# Substitutions in a minibinder against a META domain-containing protein

The target is a META domain-containing protein from Hydrogenimonas.

Target sequence: MLKMFLAGCVAILYFTGCAQQPKPVQHVVETVHIEGKRWQLMSFGNHAMVVPQNAWMLLHNERYEGFAGCNGLGGSYEKDGKTIHFAMDPHTMLACPDIKGENEFRKRLLEVDAYDFEDGMLVLKRNGEKSLLFMEFEK

Starting binder sequence: SREELEEEIREMLKEIREILKKNPSSAILQKLQQLAIQLYFVAQKHGASKEIKKEIREVMKEVLRAQQ

All structures and outcomes here are computed predictions about the interface, not measurements.

## The contact faces of helices 2 and 3

The first variant changes binder Gln38, which only grazes target Ala48, to Glu. The substitution is predicted to be neutral, and the starting design remains the baseline, the best design so far. Glu38 is just as peripheral, which probably explains why its charge matters little.

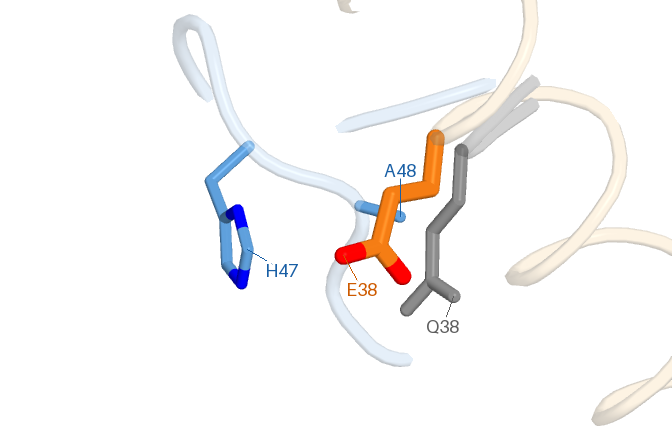
Binder Gln38 (gray) to Glu (orange), with target His47 and Ala48 in blue. Here and below, any dashes link polar atoms that lie close in one sampled model; some don't hold up in repeat predictions, and the text doesn't count them.

Next, Leu64 to Ala alters a residue on binder helix 3 that rests against target Gln40, Met135 and Phe137. This is predicted to be strongly deleterious. The complex cannot be modelled reliably, so new contacts are unknown, but alanine is plausibly too short to cover this largely nonpolar patch.

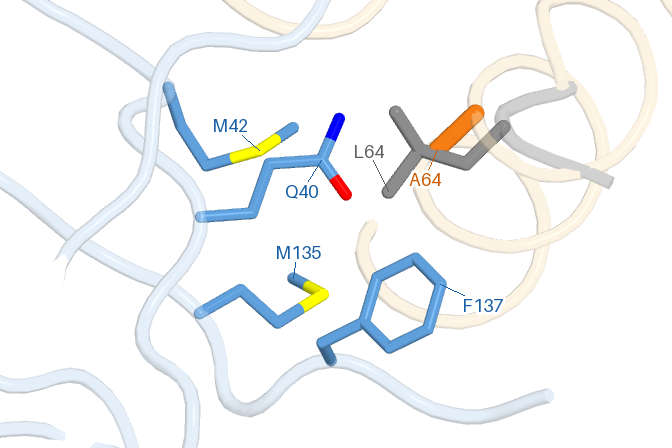
Binder Leu64 to Ala, with target Gln40, Met42, Met135 and Phe137.

One variant combines Gln33 to Arg with Lys53 to Ala. In the baseline, Gln33 lies against target Met42, and Lys53 forms a salt bridge with target Asp119. The pair is predicted to be strongly deleterious. Arg33 adds hydrogen bonds to the target backbone at Leu41 and Gln53, while Ala53 touches Asp119 without pairing with its charge. Either the lost lysine or the bulkier arginine could be responsible.

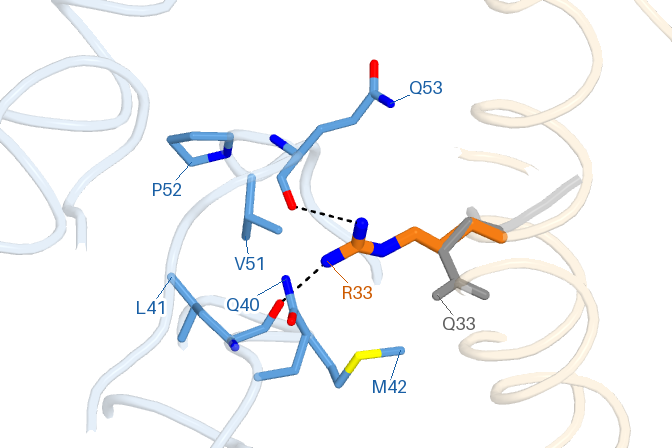
Binder Gln33 to Arg, with target Leu41, Met42 and Gln53.

Gln34 to Met replaces a helix 2 residue that skims target Ala48 and Val50. Predicted to be beneficial, this variant becomes the baseline. Met34 settles against target Ala48, Met49 and Val50, and binder Tyr40 and Phe41 gain contact with target Leu133 and Ala48, respectively. A flexible, nonpolar side chain likely suits this hydrophobic loop better than an amide.

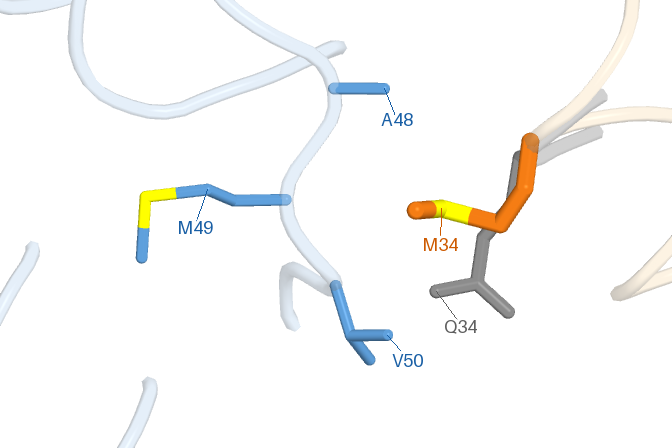
Binder Gln34 to Met, with target Ala48, Met49 and Val50.

## The polar margins at target Gln53 and Asp119

Binder Gln67, in only glancing contact with target Gln53, is changed to Leu. The effect is predicted to be neutral, and the baseline stands. Leu67 remains marginal, apparently finding little surface to bury.

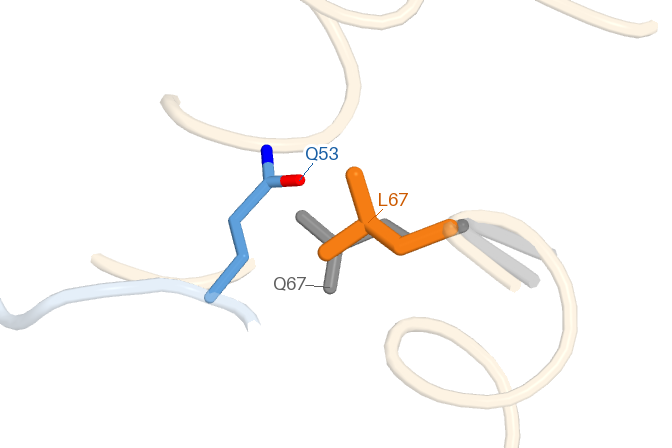
Binder Gln67 to Leu, with target Gln53.

Gln44 to His comes together with Gln67 to Asn. Gln44 hydrogen-bonds to target Glu118, while Gln67 hardly reaches target Gln53. The combination is predicted to be deleterious. Yet His44 hydrogen-bonds to target Glu118 and Asp119, and Asn67 stays peripheral, so the contacts do not explain the decline.

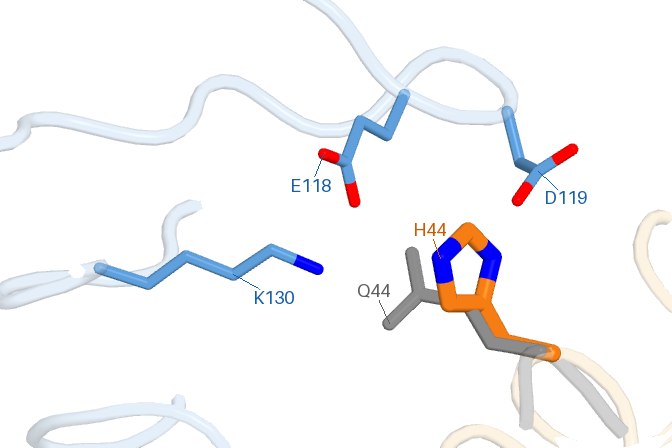
Binder Gln44 to His, with target Glu118, Asp119 and Lys130.

Another variant pairs Ile37 to Val with Tyr40 to Phe. Ile37 touches target Met42 and Ala48. Tyr40 lies against target Asp119, Met121 and Leu133 and hydrogen-bonds to the backbone of Glu118. The variant is predicted to be beneficial, and both substitutions join Met34 in the baseline.

Val37 keeps the same partners, while Phe40 retains only target Asp119 and Met121. Binder Gln33 gains packing with target Met42, as does binder Arg57 with target Gly120, and binder Gln44 moves its hydrogen bond to target Asp119. Slightly smaller nonpolar side chains may let the helices seat more closely, though neither substitution can be credited alone.

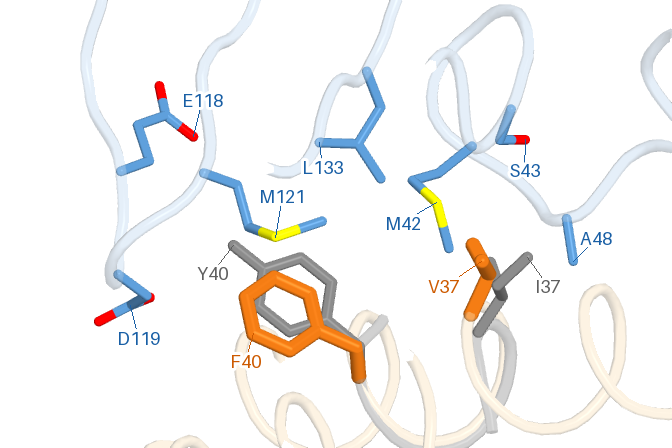
Binder Ile37 to Val and Tyr40 to Phe, with target Met42, Ala48, Asp119 and Met121.

## The methionine-rich strands and their borders

Binder Met60, nestled against target Met42, Met121 and Met135, is changed to Tyr. The result is predicted to be strongly deleterious. Tyr60 keeps Met42 and Met135, but both it and binder Arg57 lose Met121, and binder Gln33 and Leu64 lose their packing with Met42. A rigid ring probably cannot conform to this surface as methionine does.

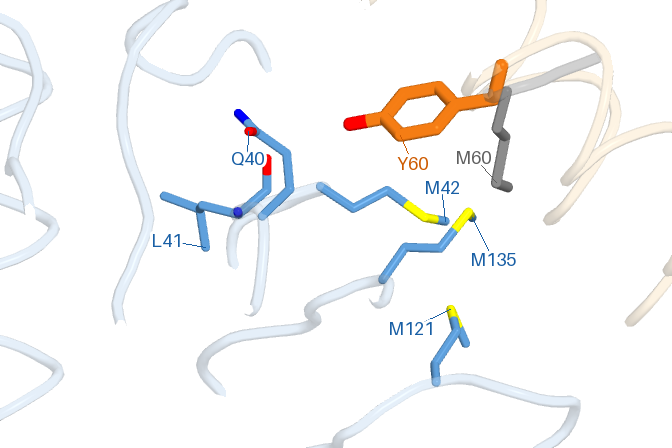
Binder Met60 to Tyr, with target Met42, Met121 and Met135.

Val37 to Ser is combined with Arg57 to Leu. Val37 contacts target Met42 and Ala48, while Arg57 hydrogen-bonds to the backbone of target Asp119 and runs along Gly120, Met121 and Met135. Together they are predicted to be strongly deleterious. The binder shifts, with Ser37 bonding to the backbone of target Met42 and Leu57 lying against the strand methionines. Binder Phe40 loses target Asp119, and binder Phe41 loses target Leu133. The cost may come from lost packing at position 37, the lost arginine hydrogen bond, or both.

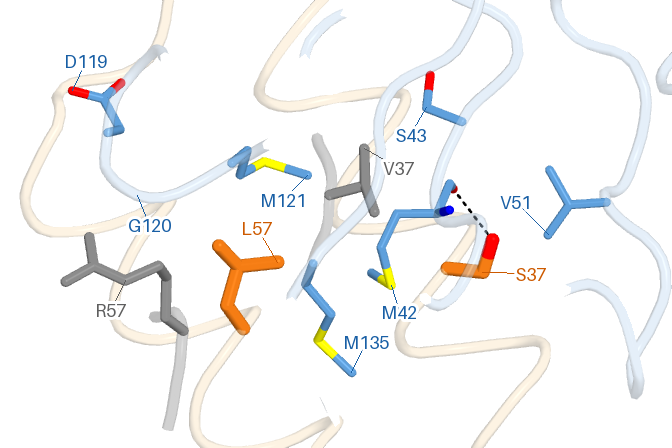
Binder Val37 to Ser and Arg57 to Leu, with target Met42, Asp119, Met121 and Met135.

Gln33 to Met and Gln38 to Lys both fall on helix 2. Gln33 touches target Met42 and hydrogen-bonds to its backbone, whereas Gln38 just brushes target Ala48. This variant is predicted to be neutral and is not kept. Met33 still contacts Met42 and Lys38 stays marginal, but binder Val37 and Met60 lose target Met42 and Met121, respectively. Nonpolar contact from Met33 may offset these losses and the missing hydrogen bond.

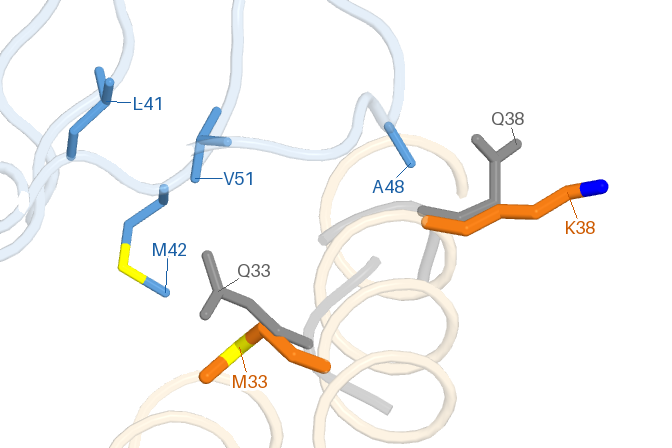
Binder Gln33 to Met and Gln38 to Lys, with target Met42 and Ala48.

The next variant carries Gln30 to Ala and Lys53 to Arg. Gln30 leans on target Gln53, and Lys53 pairs with target Asp119. The effect is predicted to be strongly deleterious. Ala30 scarcely reaches its partner. Arg53 preserves the salt bridge and binder Arg57 adds another, but binder Gln44 loses its bond to Asp119, and binder Arg57 and Met60 lose target Met121. Charge pairing alone therefore seems insufficient, although either substitution could cause the disruption.

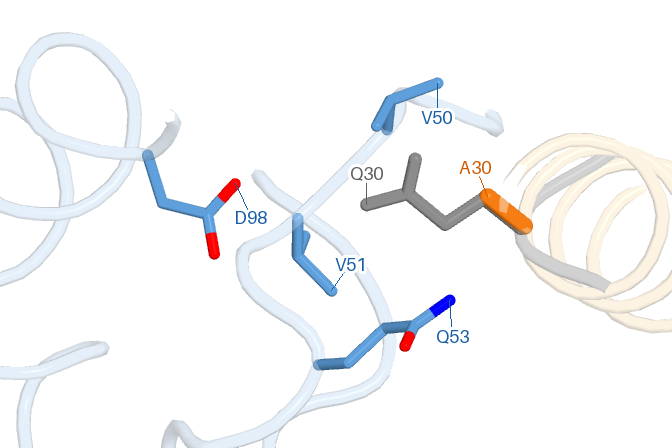
Binder Gln30 to Ala, with target Val50, Val51 and Gln53.

Gln33 to Met returns, now with Arg65 to Val. The original residues contact target Met42 and Phe137, respectively. The pair is predicted to be neutral, leaving the baseline unchanged. Both replacements keep those partners, which may explain the tolerance, although binder Val37 and Met60 again lose target Met42 and Met121.

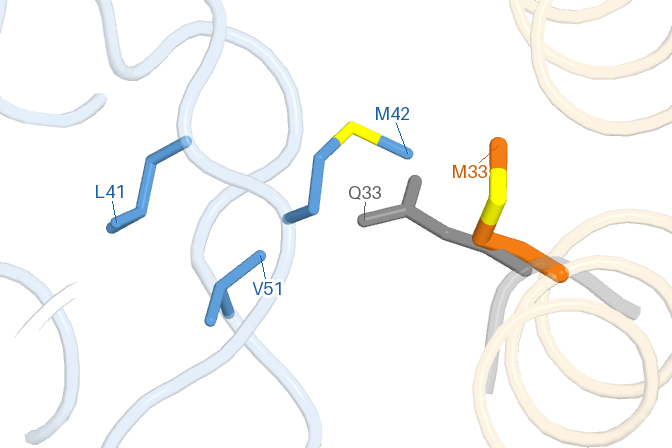
Binder Gln33 to Met, with target Leu41, Met42 and Val51.

## The patch around target Phe137

On helix 3, Arg57 to His accompanies Leu64 to Met. Arg57 spans target Asp119, Gly120, Met121 and Met135, while Leu64 covers target Gln40, Met42 and Phe137. This variant is predicted to be strongly deleterious. His57 loses the backbone hydrogen bond and Met121, Met64 trades Met42 for Met135, and binder Arg65 leaves Phe137. A poorer fit at either position apparently outweighs a new salt bridge from binder Lys61 to target Glu138.

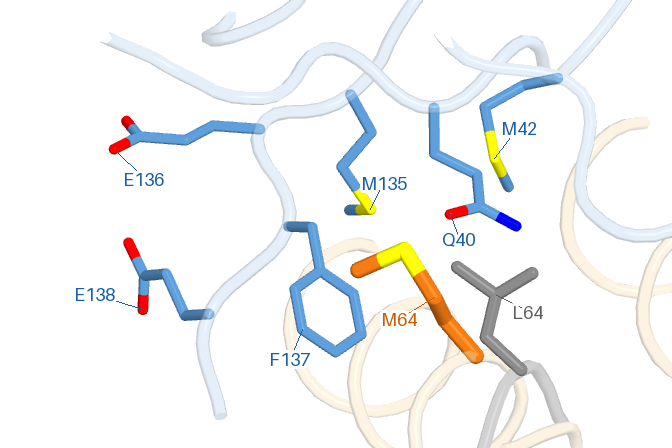
Binder Leu64 to Met, with target Gln40, Met42, Met135 and Phe137.

Met34 to Asp is paired with Leu64 to Ser. Met34 sits on target Ala48 and Met49, and Leu64 on target Gln40, Met42 and Phe137. The substitutions are predicted to be strongly deleterious. Asp34 only brushes target Val50, Ser64 makes faint contact, and packing by binder Val37, Phe41 and Arg57 thins. Short polar side chains probably leave both hydrophobic patches poorly covered, though their separate costs are unknown.

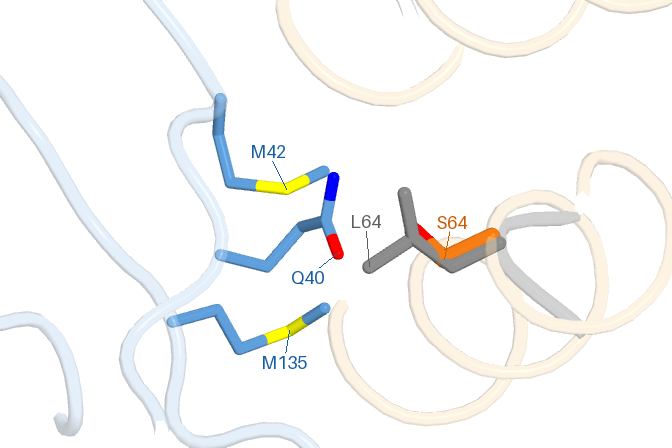
Binder Leu64 to Ser, with the old binder overlaid on the new pose beside target Gln40, Met42 and Met135.

## The flanking loops

Binder Phe40, whose ring rests on target Asp119 and Met121, is changed to Arg. This is predicted to be strongly deleterious. Arg40 forms salt bridges with target Glu118 and Asp119 but approaches the like charge of target Lys130. The binder shifts, and its Val37, Phe41 and Lys53 lose some packing. Repulsion and displacement likely cost more than the salt bridges return.

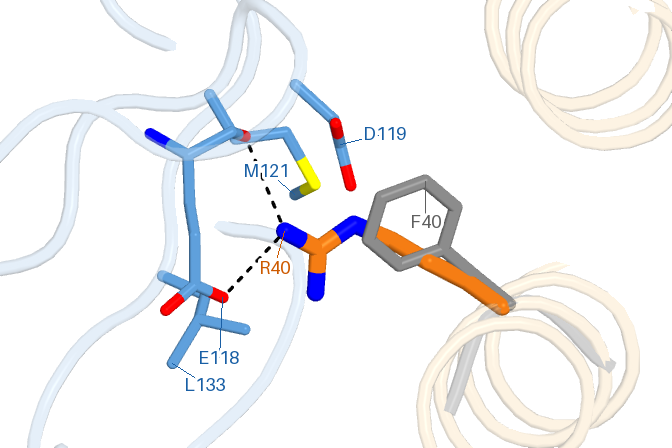
Binder Phe40 to Arg, with the old binder overlaid on the new pose beside target Glu118, Asp119 and Met121.

Ser26 to Leu replaces a binder residue that hydrogen-bonds to target Gln53. The substitution is predicted to be neutral and is not retained. Leu26 lies against Gln53, which gains a backbone hydrogen bond with binder Gln67, so the exchanged interactions may roughly balance.

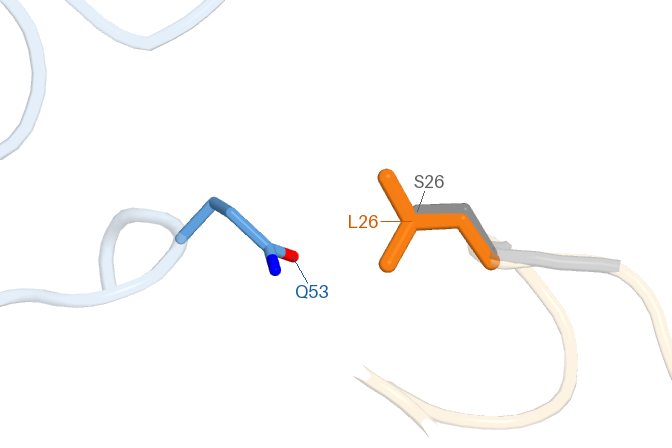
Binder Ser26 to Leu, with the old binder overlaid on the new pose beside target Gln53.

## The whole interface

The best design carries Gln34 to Met, Ile37 to Val and Tyr40 to Phe, a combination predicted to be strongly beneficial relative to the start.

Final binder sequence: SREELEEEIREMLKEIREILKKNPSSAILQKLQMLAVQLFFVAQKHGASKEIKKEIREVMKEVLRAQQ

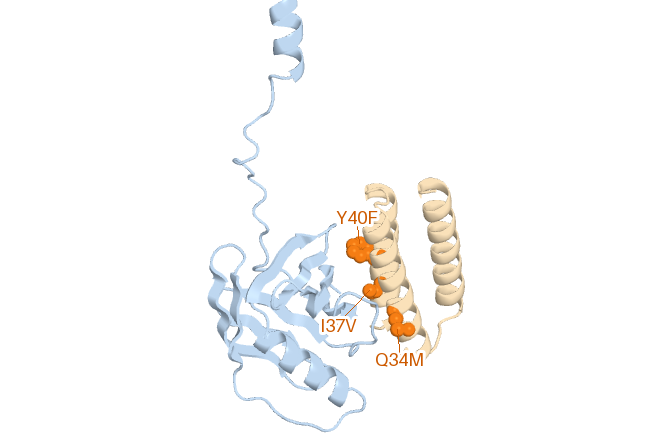
The final complex, with the target pale blue, the binder pale orange and the substituted side chains as orange spheres.

The predictions favor a binder with closely fitted nonpolar side chains. On helix 3, flexible Met60 covers target Met42, Met121 and Met135, and Leu64 supplies bulk beside target Phe137. On helix 2, Met34 covers the target loop at Ala48 and Met49, while Val37 and Phe40 are favored as a pair. Binder Gln44, Lys53 and Arg57 make polar contacts with target Asp119 and appear worth keeping, although none is varied alone. Binder positions 26, 38, 65 and 67 tolerate some change, and position 33 accepts methionine.

The predictions disfavor shrinking binder Leu64, placing tyrosine at position 60 or arginine at position 40, and, more generally, adding hydrogen bonds or salt bridges at the expense of hydrophobic packing.